Editing a minibinder against the cell shape protein CcmA

The starting design is an 84-residue minibinder that lies along the strands of its target, the cell shape determination protein CcmA from Bacteroidota.

Target sequence: MAKQNTRTFGETPDQAINILGEGTLIKGDISASSDIRIDGQLVGNLEAKGRVVIGPKGKIDGKVKCNNVEIAGFIKGKVYVDELLNMKASAKIEGDIVAGKLAVEPGATFTGTCAMGAASAPAKEDAKEKTLYNEKN

Starting binder: SSIRRFRQPLDEDGVLIIDADILARFIDRIDDEGEGDIEIEIIIDNEEYARRKGLRPERPQSPRFRIPYEQKLALRRLRRRRRQ

Folding the sequences together gives this model.
Amino acid sequence: MAKQNTRTFGETPDQAINILGEGTLIKGDISASSDIRIDGQLVGNLEAKGRVVIGPKGKIDGKVKCNNVEIAGFIKGKVYVDELLNMKASAKIEGDIVAGKLAVEPGATFTGTCAMGAASAPAKEDAKEKTLYNEKN
Amino acid sequence: SSIRRFRQPLDEDGVLIIDADILARFIDRIDDEGEGDIEIEIIIDNEEYARRKGLRPERPQSPRFRIPYEQKLALRRLRRRRRQ
């Protein structure tokens, strides 16, 4: 009987991960096609297609765009997450968030604006109110 | 200009979950606000969760969210579309 009862970020045998280690500073842009963990500092933009993890000592000043993110560190700027933005208890975010769903552990702090991505549609549909002339209320 | 407060319990894992449907329900209760942004404070109700886990209730920080005016309009449109 074998049961895998522990799952950690990017440690499954069939996935490679990227780690920006503590003490590393990048000024620029990071584009990752897989999971990435940030334990150092980034001044610039991070775009990832996989899961992003910001460790407790990780710091980002700029823009983060990804599918899912887990944040235990600090982000200043703008965070665009297609699905889940998960704030761990130690997380601090200053700026603007757009997410599909927000999960907040007690203790996390946030200052700024919050928007749900699916509801952020432009006002063009209001200009087409005749095509929305269904009176289903 | 005033902060609107809503009480929300933690889920089974002790996490506060917010999505478009939940936020739309909060915005619907505010109703007829002006054209400015809305500040919402979500009071975490963790008493039931703490009792289930045998933990002492704590006073967790209540997150505050500033909701842009355009988001308020979008959330109201989302609720109308779900009724169709």

All the structures and binding effects here come from computation, and none has been measured.

Two binder strands make backbone hydrogen bonds to the target. On one, L16 and I18 pair with and rest against target V104 and L102, while V15 and I17 touch target A103 and its neighbours. On the other, R66 pairs with target G112 and C114, and F65 lies against target L102, F110 and C114. Binder L10, I44 and P60 gather at target P106, binder P68 meets target T113, and the binder's helices reach the target stretch from A115 to S120.

Each variant is built on the best design so far, the current lead, and compared with it. Edits are always to the binder.

Does L16→Y push the binder's predicted affinity up or down?

Prediction: Down, and a long way. Leucine lies against target V104 while its backbone bonds to the same residue. With tyrosine, the binder cannot be reliably placed at all, perhaps because the ring is too bulky beside the paired strands.

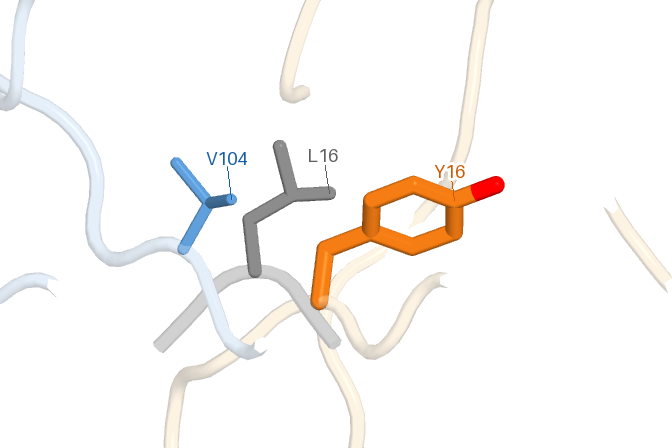
L16→Y beside target V104, with the old side chain in gray, the new one in orange and the target in blue. Here and below, any dashes link polar atoms that lie close in one sampled model; the text counts only contacts that most of the models share.

For modelled binding, is I17→L + I18→R + R66→K an upgrade or a downgrade?

Prediction: A severe downgrade. Binder I17 touches target K101 and A103, I18 pairs with target L102, and R66 with target G112 and C114. The variant has no dependable bound position. A charged arginine against a leucine is a plausible cause, but the three edits cannot be separated.

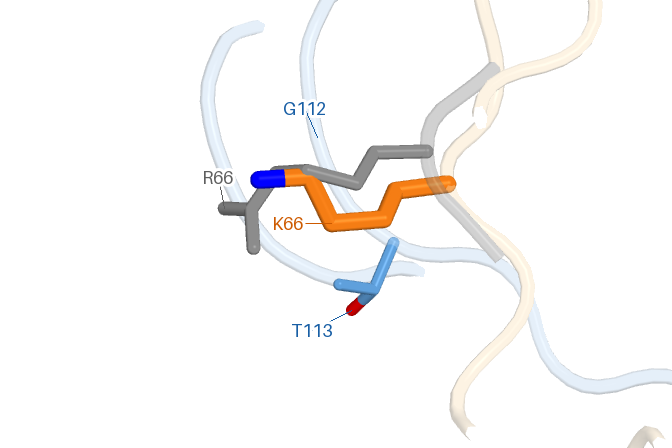
R66→K with target G112 and T113.

Should we expect I44→M to show enhanced affinity over the current lead?

Prediction: Yes, enhanced. Isoleucine, on the binder's third strand, touches only target P106, whereas methionine reaches V104 as well. Its longer, flexible chain seems to cover this nonpolar patch better, although binder L10 loses its contact with target P106 and binder I18 its packing with target L102. M44 is carried forward.

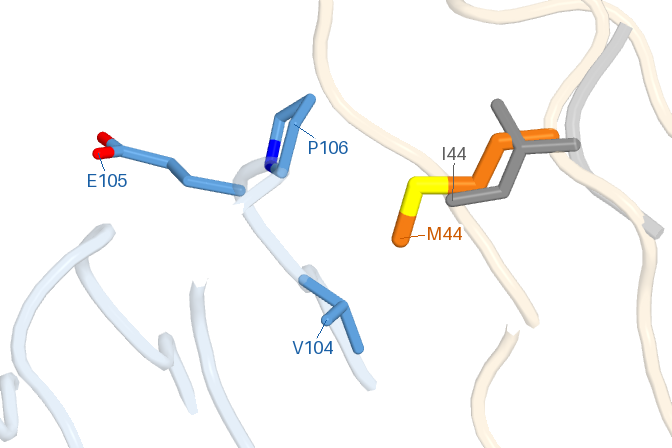
I44→M with target V104, E105 and P106.

Suppose our budget covers only variants predicted to bind better. Does L23→M + Q61→S + Q71→H qualify?

Prediction: It qualifies; binding goes up. In the first helix, M23 touches target M116 as leucine does. In a loop, S61 trades glutamine's faint contact with target A108 and T109 for a hydrogen bond to the backbone of target G107. In the third helix, H71 keeps the contact with target A115 and the bond to the M116 backbone that glutamine has in the current lead, and adds packing against M116. Any of these could contribute, and all three edits join the lead.

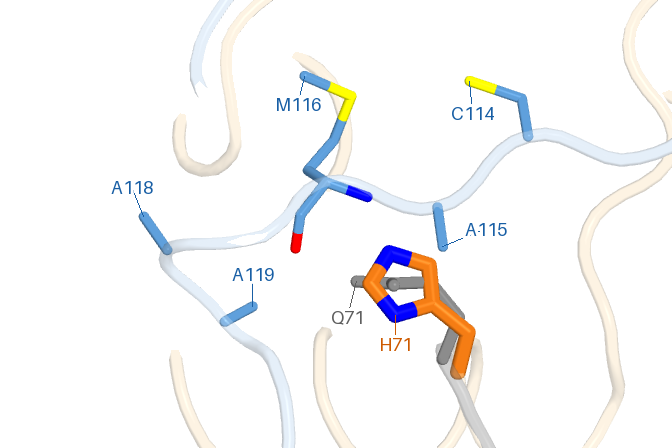
Q71→H with target C114, A115, M116, A118 and A119.

Which way would you expect F65→W to move affinity?

Prediction: Sharply down. Phenylalanine, on the fourth strand, sits against target L102, F110 and C114. Tryptophan keeps those partners and adds V104, and binder H71 gains target A119, so the contacts do not explain the loss. The larger ring may fit only with strain.

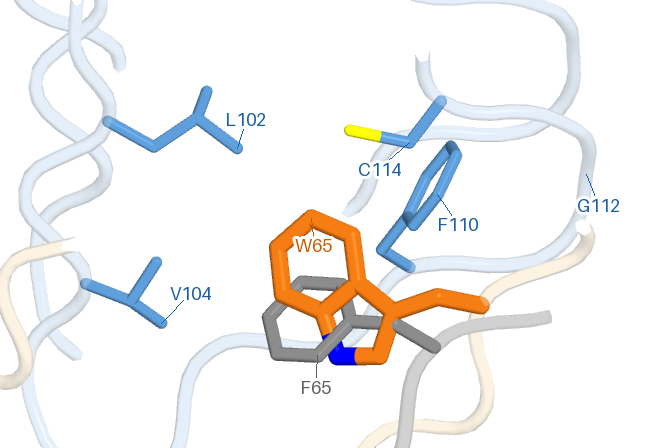
F65→W with target L102, V104, F110, G112 and C114.

Is L16→V + I18→F + A20→L an upgrade or a downgrade in computed binding?

Prediction: A downgrade. V16 keeps its backbone bond to target V104 but no longer packs against it. F18 adds target V104, L20 in the first helix settles against target M116, A118 and A119, which alanine only grazes, and binder V15 gains target E105. The lost packing or the added bulk could be responsible.

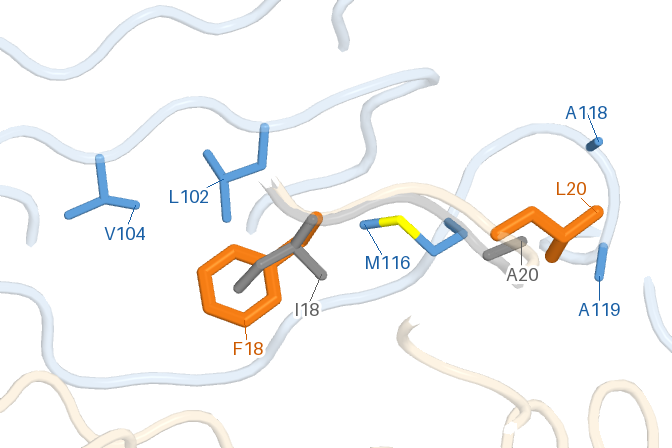
I18→F + A20→L with target L102, V104, M116, A118 and A119.

Does L16→Y, made this time on the current lead, enhance predicted affinity?

Prediction: No, it is greatly diminished. Tyrosine retains the backbone bond to target V104 but loses leucine's packing there, as valine does. This suggests that the side chain's fit matters in addition to the strand pairing.

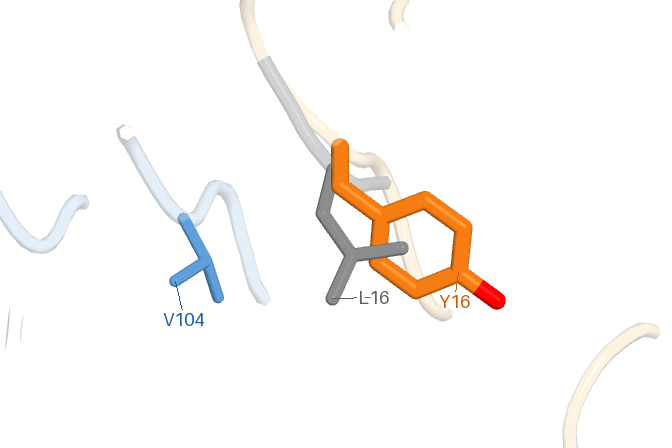
L16→Y with target V104.

If only gains in modelled binding earn a place, does I18→N earn one?

Prediction: It doesn't; binding falls steeply. In the current lead, isoleucine both pairs with target L102 and packs against it. With asparagine, no convincing complex forms. A polar amide is probably a poor partner for that leucine, despite being close to isoleucine in size.

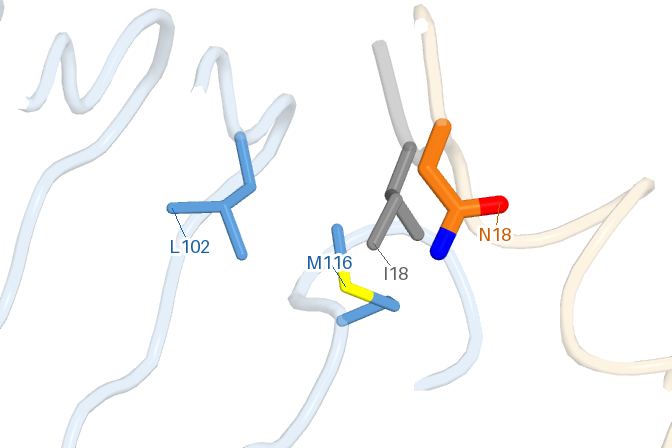
I18→N, laid onto the earlier design's pose, with target L102 and M116.

What is your view of R66→M: does computed affinity go up or down?

Prediction: Neither direction, it seems. Methionine preserves arginine's backbone bonds to target G112 and C114 and its contact with T113. The charge appears dispensable when another long side chain takes its place. The lead keeps R66.

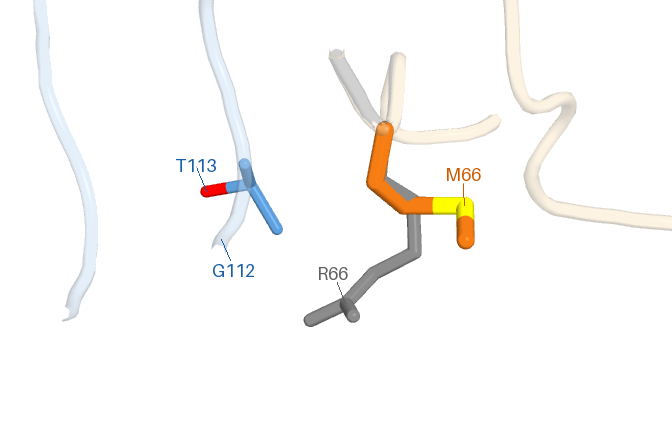
R66→M with target G112 and T113.

For predicted binding, is I18→F on its own an upgrade or a downgrade?

Prediction: A downgrade. Phenylalanine holds on to the backbone bond and packing with target L102 and also reaches target M116. No lost contact accounts for the result, though a rigid ring may suit this space less well than an aliphatic chain.

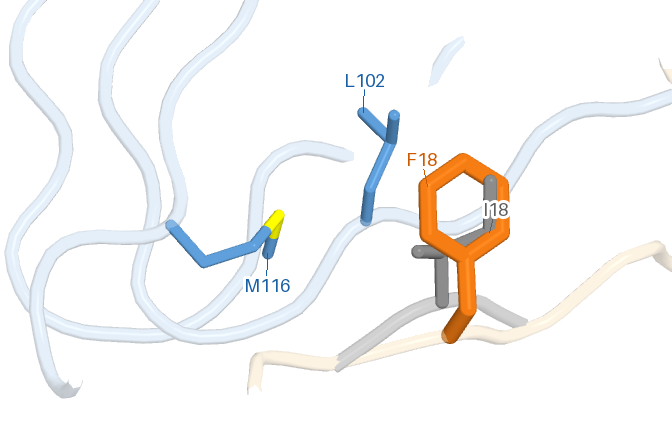
I18→F with target L102 and M116, the old binder laid onto the new pose.

Does M44→S show enhanced affinity over the current lead in the model?

Prediction: No, diminished. Methionine spans target V104 and P106, while serine makes no lasting contact with the target. It is probably too short and polar to cover the patch.

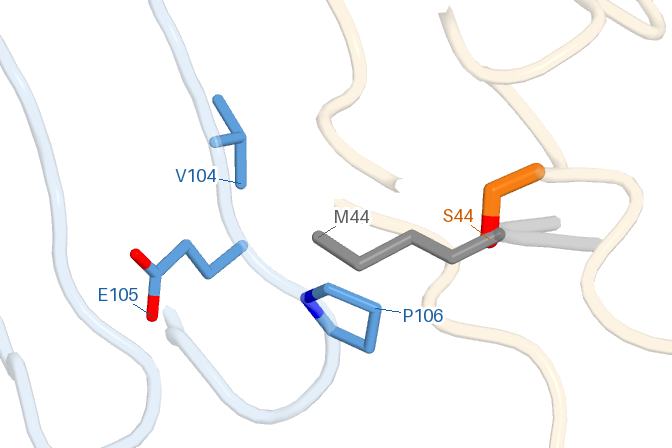
M44→S with target V104, E105 and P106.

With funds only for expected gains in binding, does I17→L + A20→E + I67→A qualify?

Prediction: It doesn't; binding drops heavily. In the lead, I17 lies against target K101 and A103, A20 skims target G100, M116, A118 and A119, and I67 on the fourth strand touches target C114. The variant's placement is uncertain. A charge near nonpolar residues or a shortened strand residue could be at fault. So could I17→L, which is never tested alone.

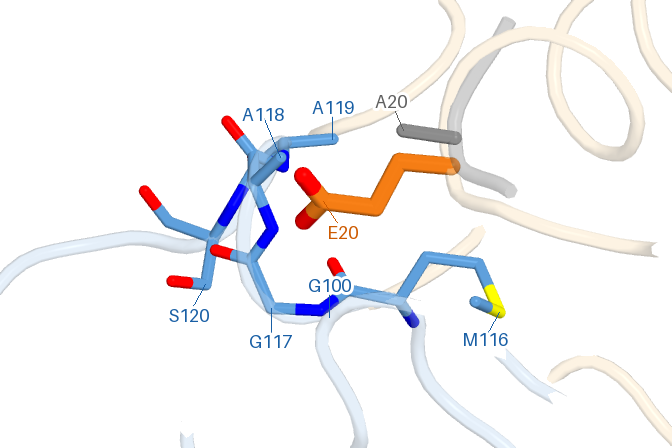
A20→E, laid onto the earlier design's pose, with target G100 and M116 through S120.

Would you say R64→D pushes predicted affinity up or down?

Prediction: Down. This fourth-strand arginine only brushes target F110, and aspartate brushes F110 and G112. Farther off, binder L78 loses contact with target A119. The local contacts explain little, but the reversed charge or aspartate's low preference for strands may matter.

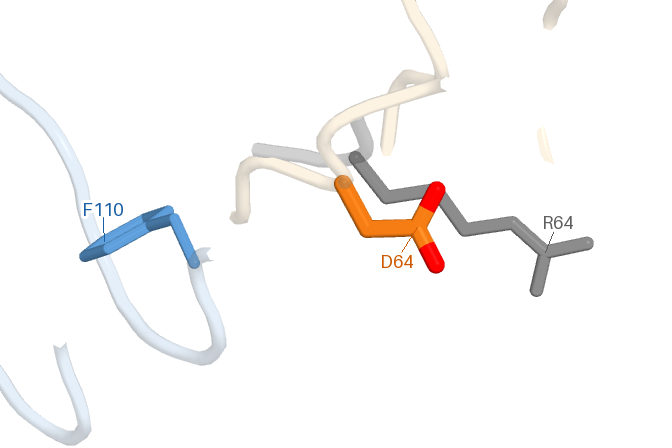
R64→D with target F110.

Is M44→K an upgrade or a downgrade for modelled binding?

Prediction: A large downgrade. Methionine's contacts with target V104 and P106 give way to a complex with no trustworthy arrangement. Lysine has similar reach but ends in a charge, which suggests that this position needs nonpolar character as well as length.

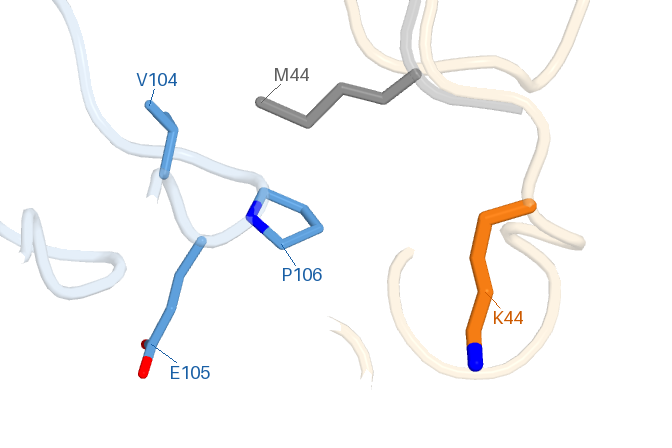
M44→K, laid onto the earlier design's pose, with target V104, E105 and P106.

Is affinity expected to be enhanced by P68→K?

Prediction: No, strongly diminished. Lysine touches target T113 just as the loop proline does, but the binder shifts. Its R66 loses the backbone bond to target G112 and the contact with T113, and its I17 comes away from target K101. Proline's rigidity may hold the neighbouring strand in place.

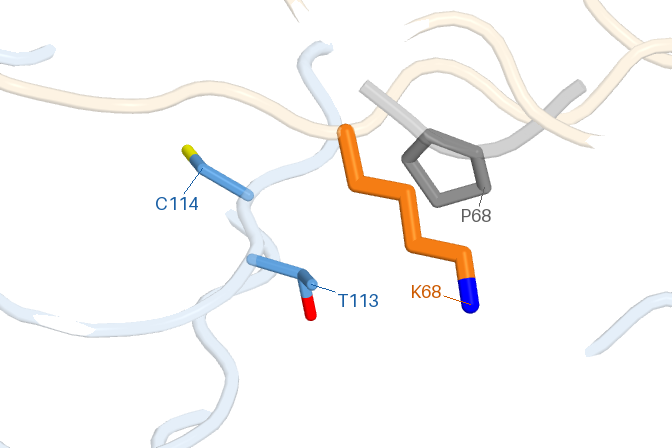
P68→K with target T113 and C114.

We can afford only variants that improve computed binding. Does L16→R + M23→L + F65→K make the cut?

Prediction: It doesn't; binding is far weaker. In the lead, L16 meets target V104, M23 meets target M116, and F65 meets target L102, F110 and C114. The variant finds no clear way to sit. Two new charges facing hydrophobic surface are the likeliest cause, though no single edit can be blamed.

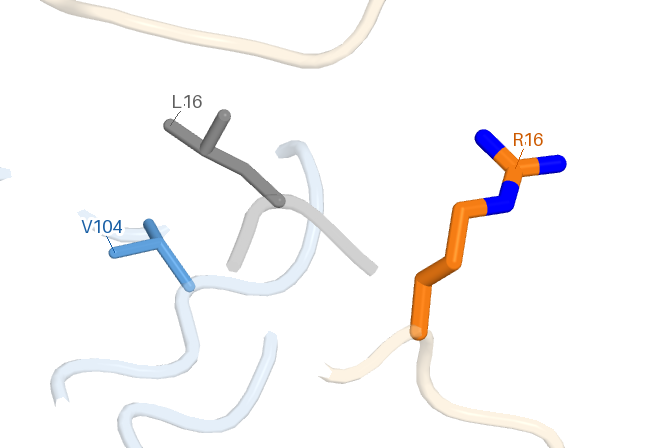
L16→R, laid onto the earlier design's pose, with target V104.

Does I18→L move modelled affinity up or down?

Prediction: Neither, apparently. Leucine reproduces isoleucine's backbone bond and packing with target L102, so an aliphatic chain of the same size seems to serve about equally well. The lead keeps I18.

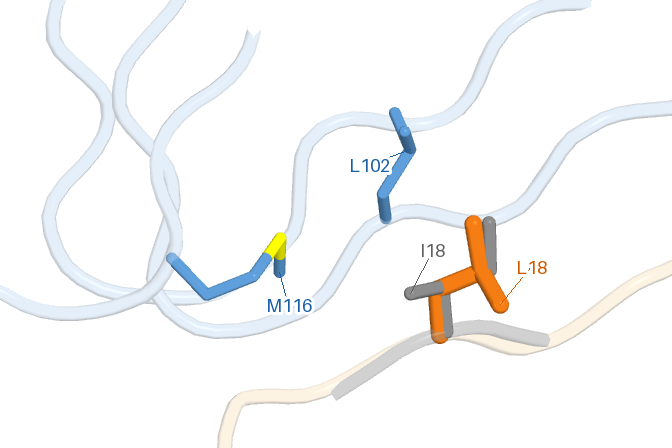
I18→L with target L102 and M116.

For expected binding, is I18→W an upgrade or a downgrade?

Prediction: A major downgrade. Like phenylalanine, tryptophan keeps isoleucine's interactions with target L102 and adds target M116. The contacts alone give no reason, but the bigger ring brings the bigger penalty, which points to limited room.

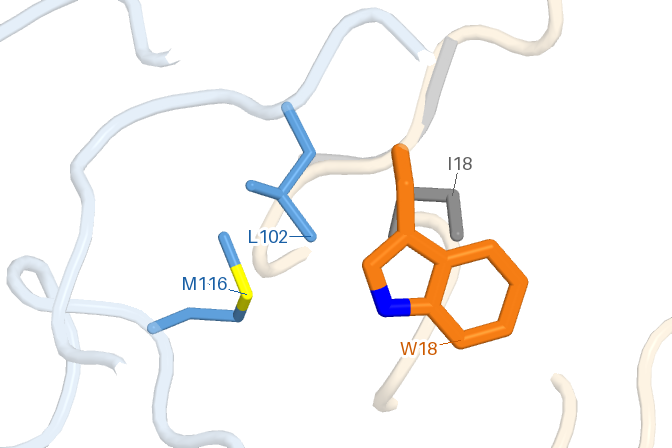
I18→W with target L102 and M116.

Does P63→I show enhanced predicted affinity over the current lead?

Prediction: Yes, enhanced. Proline, on the fourth strand, has no consistent contact with the target. Isoleucine reaches target M87, V104 and F110, and binder S61 gains contact with target P106. It probably helps by covering this hydrophobic cluster, and it also tends to suit a strand better than proline. The edit is kept.

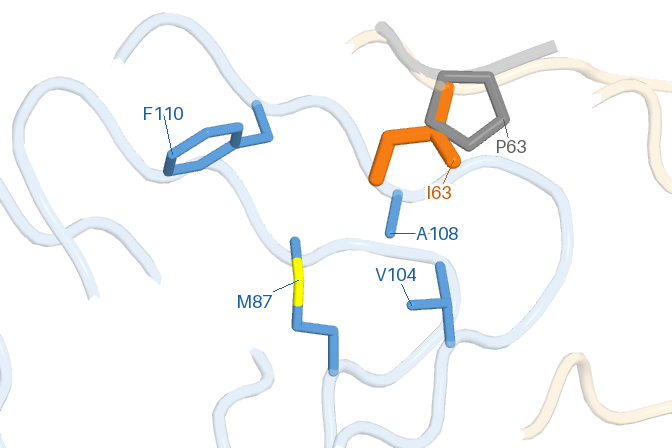
P63→I with target M87, V104, A108 and F110.

The best design overall carries L23→M + I44→M + Q61→S + P63→I + Q71→H. It is predicted to bind far better than the starting design, and its interface is modelled with confidence.

Final binder: SSIRRFRQPLDEDGVLIIDADIMARFIDRIDDEGEGDIEIEIIMDNEEYARRKGLRPERPSSIRFRIPYEHKLALRRLRRRRRQ

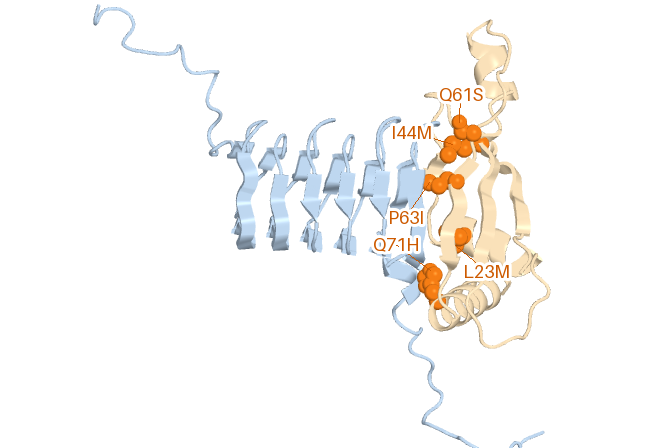
The final complex, with the target in pale blue, the binder in pale orange and the side chains that differ from the start as orange spheres.

What, then, does this target want from a binder? The predictions favor two paired strands, with binder 16 and 18 bonded to target V104 and L102, and binder 66 to target G112 and C114. Around them they favor nonpolar side chains of fitting size: leucine at 16, isoleucine or leucine at 18, phenylalanine at 65, methionine at 44 across target V104 and P106, and isoleucine at 63 against target M87, V104 and F110. Binder position 66 accepts arginine or methionine, while proline fares better than lysine at 68 and arginine better than aspartate at 64. Binder M23 and H71, both against target M116, are favored together with S61, but only as a set.

The predictions argue against charged or small polar residues facing the hydrophobic surface, and against extra aromatic bulk at binder positions 16, 18 and 65, even where a larger ring touches more of the target.